The surface covered on this target, a sulfur carrier protein from Actinomycetes, is made of beta strands, nearby loops and a little helix. The binder is a nanobody, with three binding loops (CDR1 to CDR3) on a framework.

Target: MSGGDQAHGTGRARLRITLNGEPHDADPGTTVRGLVEHVTGHRVGDDGHRPDGGRLGVAVAVDETVVPRSRWSARTLVDGERVDVVTAVQGG

Starting nanobody: QVQLQESGGGLVQAGGSLRLSCAASGSIDDGVIMGWYRQAPGKQREFVAISLGEYTLYAGSVKGRFTISRDNAKNTVYLQMNSLEPEDTAVYYCNVDDERDEYWGQGTQVTVSA

The two are predicted to dock like this:
């Protein structure tokens, strides 16, 4: 059994998206902002910025269309979407 | 405040090439998103390409024909446009997202004749 098929019943069904080329299950109502938090491990405010003032270095595309940082908190994921969360490469 | 100045637009025949430049007035590093958008007559502004560090993203309509690049030492992003088609005719806008604010240039016209 995959873990993705149990979100059901009195709750909302989980979304299935493609994240950076791989299947990913998310709760209904998950936004691009929330997905960036998942990918980066950093908290991200409603304005798309880290609360501590640090940089994320992230760009997001959904179905090959860029989602601007200012729209991350308002952009709700839709079942079946292909999402790319692109981060700048950091040297050691 | 970052100011953006596009250049390199013009009139070109189908099949030709142009290179757009966008110079930014502020410091640009690999963590700053730089990109190009375009707006054709009667259409909404649409995404063309972005650069973030070594990663690039392209609209499907321009993949394989357009290349975005950046020179951080010059605070400049470029768009090399090859195999131009009349459908590429638009005003091209430079965009910068420095994680605090988003900035737009005033645009440069690209016209591709049949």
């Amino acid at each position: 059994m995959s873990g993705g098929d149990q979100a059901h019943g009195t709750g909302r069904a989980r979304l299935r998206i493609t994240l950076n080329g791989e299947p990913h299950d998310a709760d209904p109502g998950t936004t691009v902002r929330g997905l960036v938090e998942h990918v980066t491990g950093h908290r991200v405010g409603d304005d798309g910025h880290r609360p501590d003032g640090g940089r994320l270095g992230v760009a997001v595309a959904v179905d090959e269309t860029v989602v601007p940082r200012s729209r991350w908190s308002a952009r709700t994921l839709v079942d079946g979407e292909r999402v790319d969360v692109v981060t700048a490469v950091q040297g050691g | 405040q970052v100011q953006l100045q596009e250049s390199g637009g013009g009139l070109v025949q189908a099949g030709g090439s142009l290179r757009l430049s966008c110079a930014a007035s502020g410091s640009i590093d690999d963590g700053v998103i730089m990109g190009w958008y375009r707006q054709a007559p009667g259409k909404q502004r649409e995404f063309v390409a972005i650069s973030l560090g070594e990663y690039t993203l392209y609209a499907g309509s321009v993949k394989g024909r357009f290349t975005i690049s950046r020179d951080n030492a010059k605070n400049t992003v470029y768009l090399q446009m090859n195999s131009l088609e009349p459908e590429d005719t638009a005003v091209y806008y430079c965009n910068v997202d420095d994680e605090r604010d988003e900035y737009w240039g005033q645009g440069t016209q690209v016209t591709v004749s049949a």

Every structure and binding change here comes from computer prediction, with nothing measured at the bench. Each round alters the template, the best design so far. Swaps are always in the binder, and three-letter names belong to the target unless marked otherwise. Numbering is sequential along each chain, with no antibody scheme.

Q: In CDR2, leucine 52 to valine changes a residue lying against Gly57, Val58, Ala59, Thr87 and Ala88, and tyrosine 55 to asparagine changes one against Val86 and Thr87. Is affinity predicted to be lost or gained?

A: Gained, and this becomes the template. The valine nestles among Gly57, Val86, Thr87 and Ala88, the asparagine hydrogen-bonds to the Thr87 backbone, and binder Ile50 reaches Ala59. Smaller side chains may let the loop sit closer.

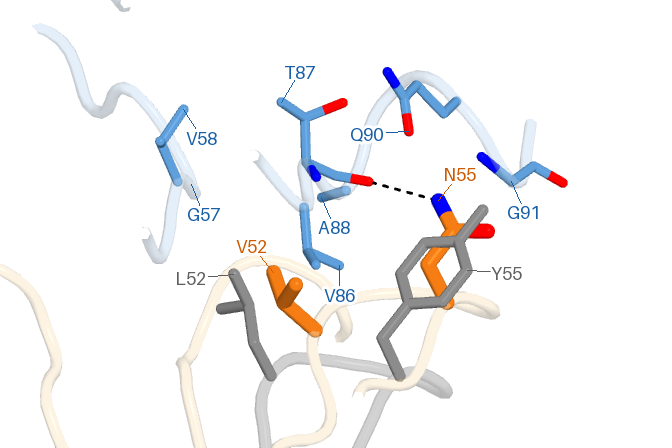
Leucine 52 to valine and tyrosine 55 to asparagine near Gly57, Val86 and Thr87, with old side chains gray, new ones orange and target residues blue. The close-ups each come from a single predicted structure, whose polar contacts are dashed; the text goes by what most predictions agree on, which may be fewer bonds.

Q: What is the computed verdict on valine 52 to threonine, glycine 53 to tyrosine and glutamate 99 to aspartate? The valine fills the niche just described, and the glycine grazes Ala88. The glutamate, in CDR3, hydrogen-bonds to His49, Leu56 and Gly57 and forms a salt bridge with Arg69.

A: Very unfavorable. No reliable complex emerges, so the cause is unclear.

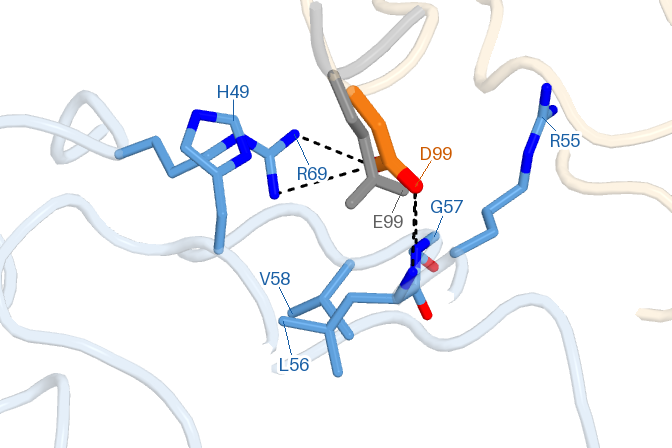
Glutamate 99 to aspartate near His49, Leu56 and Arg69.

Q: Isoleucine 33 to leucine alters a CDR1 contact with Val58, and leucine 57 to alanine alters CDR2 contacts with Asp84 and Val86. Is the pair predicted to be affinity-enhancing, reducing or neutral?

A: Strongly reducing. The new leucine adds Ala59, but the alanine keeps only Val86, perhaps being too short to cover this strand.

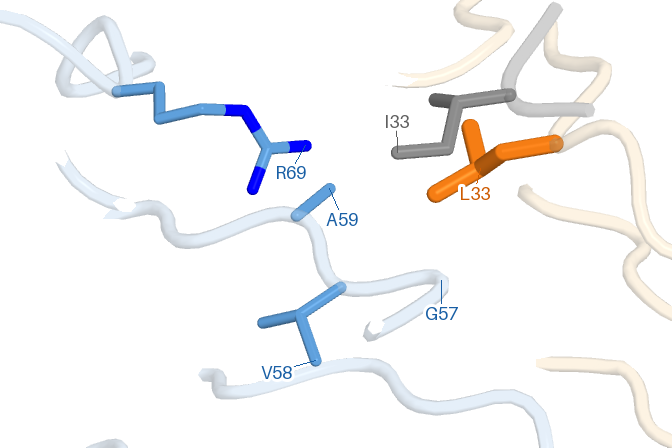
Isoleucine 33 to leucine near Val58 and Ala59.

Q: Should we expect a downgrade from valine 32 to threonine, glutamate 99 to serine and arginine 100 to tyrosine? The valine brushes Arg55, the glutamate links His49, Leu56, Gly57 and Arg69, and the arginine has no stable partner.

A: No, essentially a lateral move, and the template stays. The serine keeps hydrogen bonds to His49 and Leu56, the tyrosine leans on Arg55, and the threonine changes little. The lost bridge to Arg69 may be dispensable or offset.

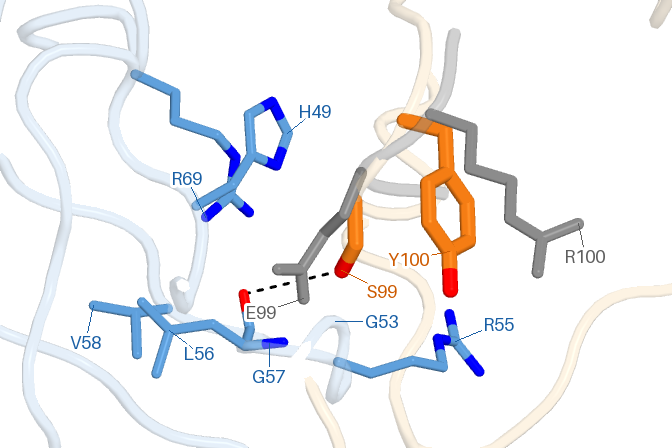
Glutamate 99 to serine and arginine 100 to tyrosine near His49, Arg55 and Leu56.

Q: Does predicted affinity improve with glycine 31 to aspartate, isoleucine 33 to leucine and isoleucine 50 to phenylalanine? The glycine skims Arg55, Gly57 and Ala88, and the isoleucines meet Val58 and Ala59 respectively.

A: No, it drops. The aspartate forms a salt bridge with Arg55 and the phenylalanine adds Val66, but the leucine trades Val58 for Ala59 and binder Phe47 leaves Glu64. The reshaped hydrophobic face may fit less well.

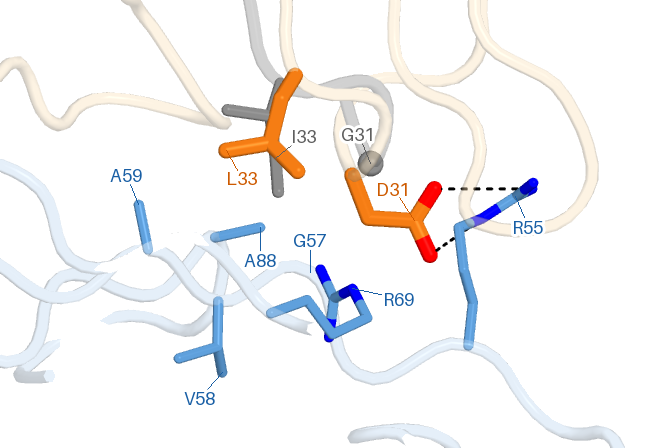
Isoleucine 33 to leucine and glycine 31 to aspartate near Arg55, Val58 and Ala59.

Q: Aspartate 29 to tryptophan replaces Arg55's salt-bridge partner, leucine 57 to methionine replaces the cover over Asp84 and Val86, and glutamate 99 to leucine replaces a partner of Leu56 and Arg69. Does the modelled binder lose or gain affinity?

A: It is predicted to lose affinity. The tryptophan rests on Arg55, the methionine spans Ala59, Ala61 and Val86, and the new leucine lies along Arg55 to Gly57. Nonpolar contact probably cannot repay the missing salt bridges and hydrogen bonds.

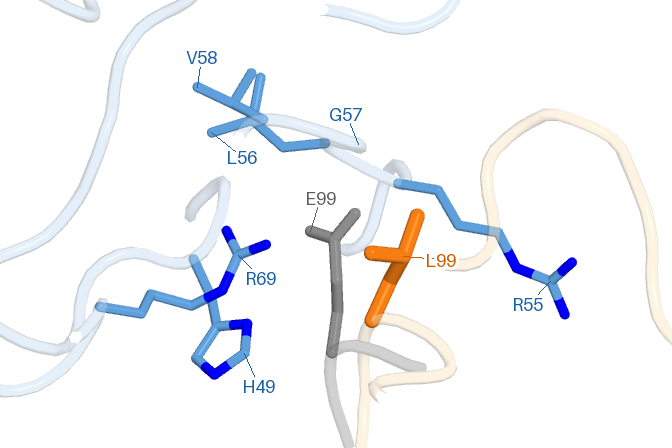
Glutamate 99 to leucine near Arg55, Leu56 and Gly57.

Q: What is the predicted verdict on glutamate 54 to histidine, asparagine 55 to threonine and aspartate 97 to glutamine? The glutamate has no regular contact, the asparagine bonds to Thr87, and the aspartate pairs with Arg69.

A: Binding is predicted to be much weaker, with no dependable placement on the target. Disturbing polar anchors in both CDR2 and CDR3 could explain it.

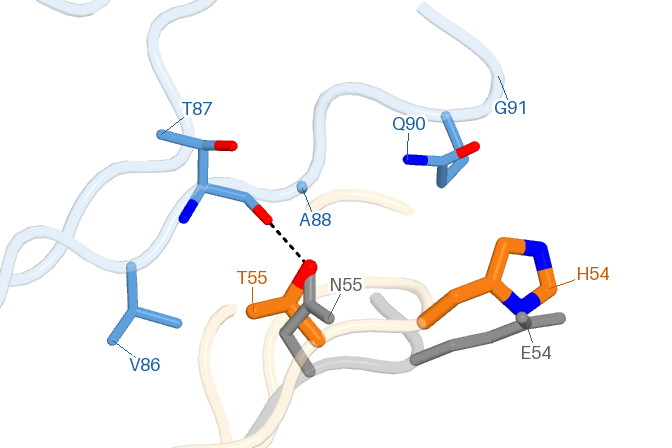
Asparagine 55 to threonine and glutamate 54 to histidine near Thr87 and Ala88.

Q: How would you categorise the expected effect of isoleucine 50 to tyrosine, beside Ala59, with glutamate 99 to valine, beside Leu56 and Arg69?

A: Sharply affinity-reducing in the prediction, and the docking is uncertain. The ring may crowd the strand, while valine offers no hydrogen-bonding side chain.

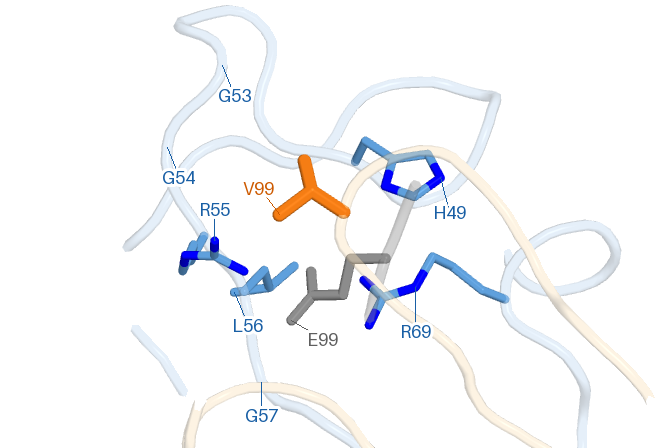
Glutamate 99 to valine near Arg55, Leu56 and Arg69.

Q: Is aspartate 29 to asparagine, at the Arg55 salt bridge, with glycine 53 to glutamine, just by Ala88, a predicted downgrade?

A: Yes. The glutamine gains contact with Ala88, but the asparagine only brushes Arg55. The similar shape without the charge seems insufficient, though losing glycine may also matter.

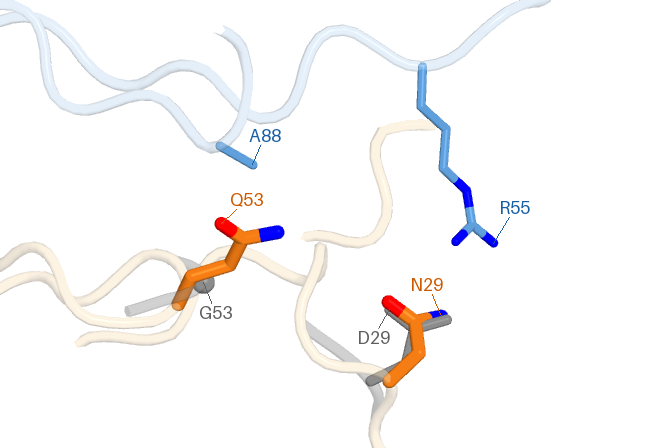
Glycine 53 to glutamine and aspartate 29 to asparagine near Ala88 and Arg55.

Q: Do glycine 31 to methionine, isoleucine 33 to valine and glutamate 99 to serine improve computed affinity? The glycine skims Arg55, Gly57 and Ala88, the isoleucine meets Val58, and the glutamate ties the His49 to Gly57 loop to Arg69.

A: Yes, greatly, giving a new template. The methionine lies against Arg55 and Leu56, the valine touches Gly57 and Val58, and the serine bonds to His49 and Leu56. Serine also appeared in the neutral fourth round, so the gain may owe more to the CDR1 swaps and their snug nonpolar fit.

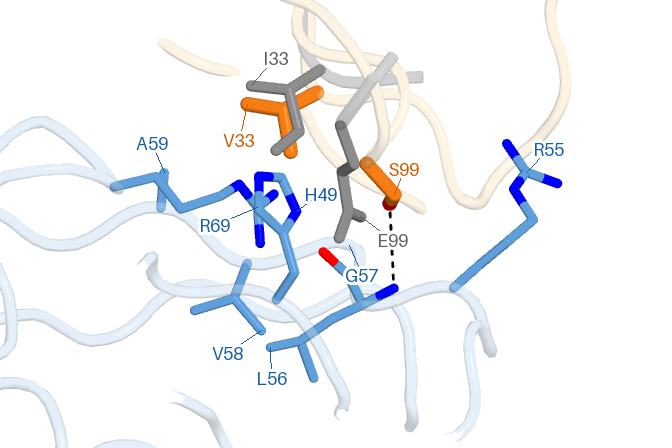
Glutamate 99 to serine and isoleucine 33 to valine near Leu56, Gly57 and Val58.

Q: Is a loss or gain predicted for valine 52 to asparagine, leucine 57 to valine and arginine 100 to serine? The old residues respectively fill the niche by Val86, cover Asp84 and Val86, and graze His49.

A: A large loss. The asparagine bonds to the Gly57 backbone but leaves Thr87 and Ala88, while the other swaps keep their contacts. Binder Asp29 and Met31 both release Arg55, suggesting that the binder shifts.

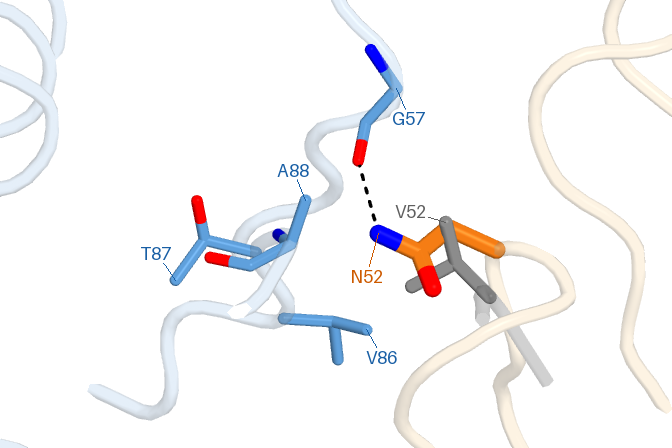
Valine 52 to asparagine near Gly57, Val86, Thr87 and Ala88.

Q: What is the modelled verdict on aspartate 29 to arginine, glycine 53 to leucine and leucine 57 to glycine, at residues facing Arg55, Ala88, and Asp84 with Val86 respectively?

A: Strongly unfavorable, with no trustworthy pose. Arginine would plausibly repel Arg55, and glycine would leave Val86 uncovered.

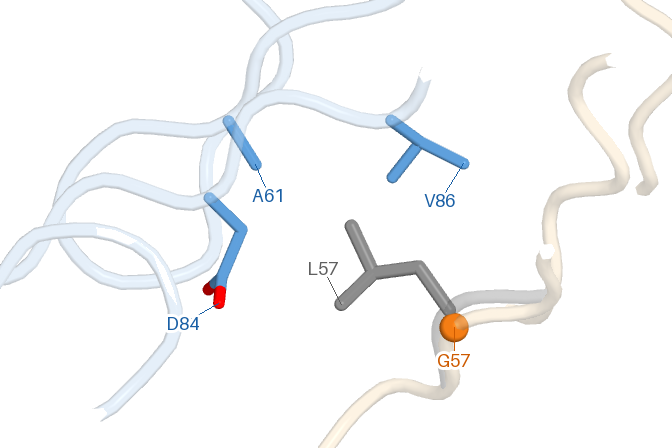
Leucine 57 to glycine near Ala61, Asp84 and Val86, with the variant laid onto the earlier design's pose.

Q: Are alanine 59 to valine, aspartate 98 to tyrosine and serine 99 to threonine together predicted to enhance affinity, reduce it or leave it alone? The alanine skims Glu64, the aspartate skims Arg55, and the serine bonds to His49 and Leu56.

A: They enhance it, and all enter the template. The valine presses on Glu64, the tyrosine stays peripheral, and the threonine keeps the backbone bond to His49 while resting on Leu56. Binder Arg100 now meets His49 and Gly53 and bonds to the Arg50 backbone, so CDR3 may be better seated.

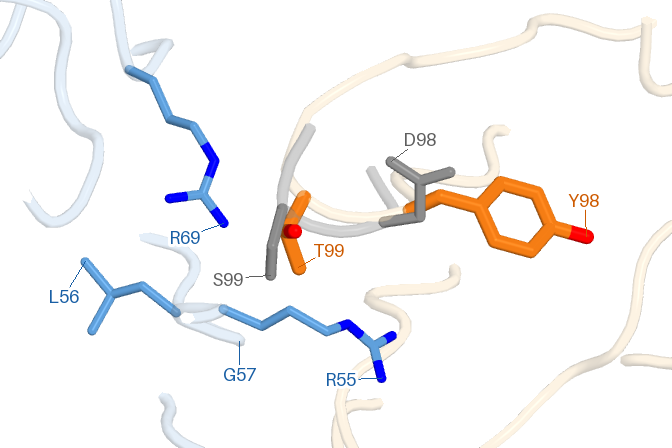
Serine 99 to threonine and aspartate 98 to tyrosine near Arg55 and Leu56.

Q: Do isoleucine 50 to leucine, leucine 57 to isoleucine and arginine 100 to methionine make a predicted downgrade? The isoleucine meets Ala59, the leucine covers Asp84 and Val86, and the arginine bonds to the backbones of Arg50 and Gly54.

A: Yes, a steep one. The new leucine keeps Ala59, the new isoleucine trades Asp84 for Ala61, and binder Val33 loses its contacts. Methionine only brushes the loop, probably because it cannot donate arginine's hydrogen bonds.

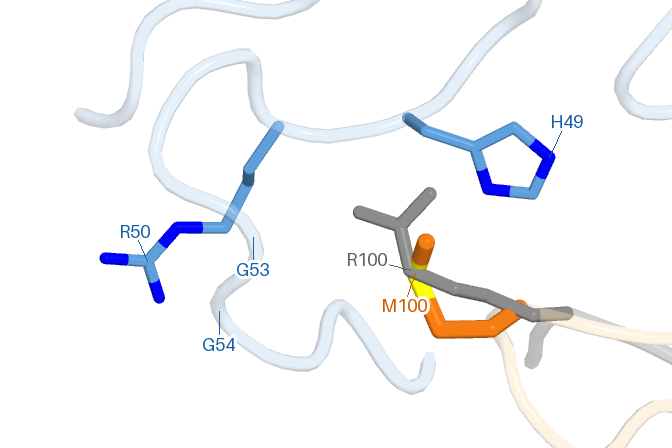
Arginine 100 to methionine near His49, Arg50, Gly53 and Gly54.

Q: Does expected affinity improve with isoleucine 50 to tyrosine, tyrosine 98 to threonine and arginine 100 to tyrosine? The old residues respectively meet Ala59, graze Arg55, and grip the loop from His49 to Gly54.

A: No, it falls a long way. Binder Tyr50 adds Val66 and Thr98 stays marginal, but binder Tyr100 leaves that loop for Arg55, and contacts with Val58 and Glu64 vanish. Tyrosine at 100 was tolerated earlier, perhaps because the arginine then had no bonds to lose.

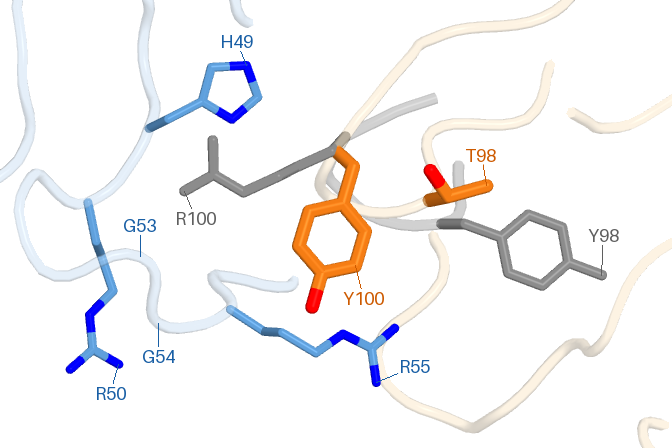
Arginine 100 to tyrosine and tyrosine 98 to threonine near His49, Arg50 and Arg55.

Q: Is affinity predicted to rise or fall with valine 52 to histidine, aspartate 97 to glutamine and arginine 100 to leucine? These residues hold the niche by Val86, the Arg69 salt bridge and the His49 loop respectively.

A: It falls heavily, and no convincing complex forms. With several anchors changed, none can be blamed alone.

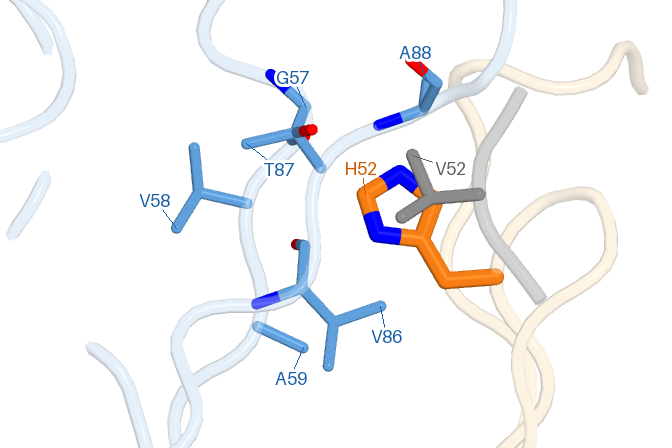
Valine 52 to histidine near Gly57, Val86, Thr87 and Ala88.

Q: What is the computed verdict on methionine 31 to valine, against Arg55 and Leu56, with valine 52 to threonine, among Gly57, Val86, Thr87 and Ala88?

A: Unfavorable, with predicted binding far weaker. The threonine bonds to the Thr87 backbone but loses Gly57, the new valine hardly reaches Arg55, and binder Asp29 loses its salt bridge. Both reach at 31 and nonpolar character at 52 may matter.

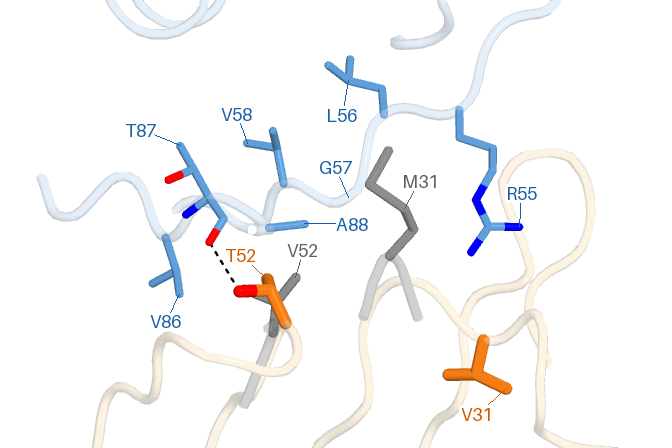
Valine 52 to threonine and methionine 31 to valine near Arg55, Gly57 and Thr87.

Q: How would you class the predicted effect of isoleucine 50 to proline, valine 52 to proline and leucine 57 to isoleucine, which together face Gly57, Ala59, Asp84 and Val86 to Ala88?

A: Severely affinity-reducing as modelled, with the binder's position unresolved. Prolines lack a backbone hydrogen-bond donor and may distort CDR2.

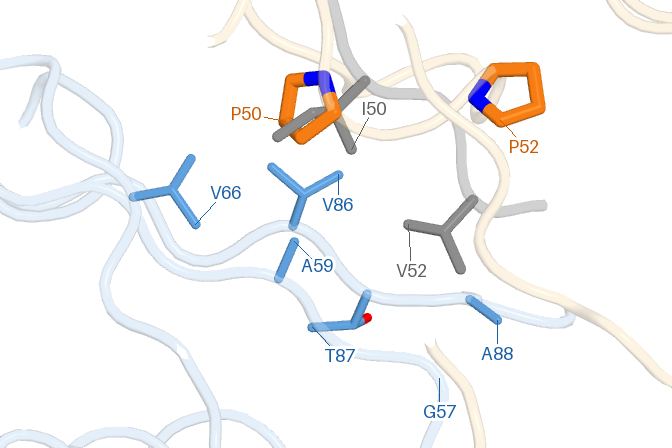
Valine 52 to proline and isoleucine 50 to proline near Gly57, Ala59 and Val86, with the variant laid onto the earlier design's pose.

The best design comes from round thirteen and also carries the swaps of rounds one and ten. It is predicted to bind far better than the start, with a confidently modelled interface.

Final nanobody: QVQLQESGGGLVQAGGSLRLSCAASGSIDDMVVMGWYRQAPGKQREFVAISVGENTLYVGSVKGRFTISRDNAKNTVYLQMNSLEPEDTAVYYCNVDYTRDEYWGQGTQVTVSA

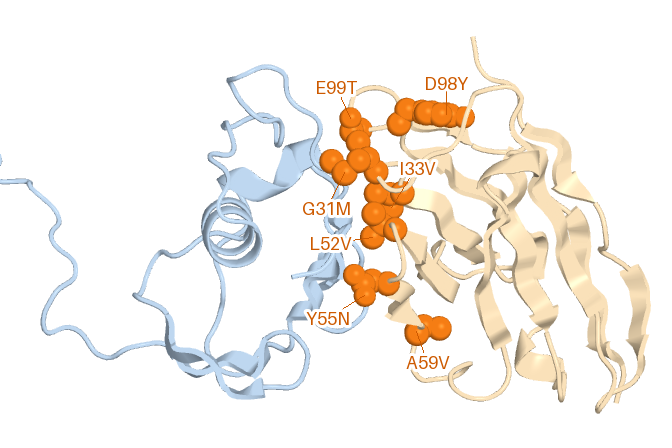
The whole final complex, with the target pale blue, the binder pale orange and side chains that differ from the start as orange spheres.

Since swaps always came in groups, the preferences at single positions are inferences. Over the target's strands and adjoining loops, the predictions favor modest aliphatic side chains: binder Val33 on Gly57 and Val58, Ile50 on Ala59, Val52 by Val86 to Ala88, Leu57 on Asp84 and Val86, and Val59 on Glu64. The longer binder Met31 reaches Arg55 and Leu56.

Around these, they favor acidic binder residues at 29 and 97, facing Arg55 and Arg69, and a small hydroxyl-bearing residue at 99. Binder Asn55 and Arg100 supply hydrogen bonds to the target's backbone. Designs are predicted to fare worse when they remove those acids, put rings at 50 or polar groups at 52, enlarge binder Gly53, replace binder Leu57, or give up binder Arg100 once it grips the loop.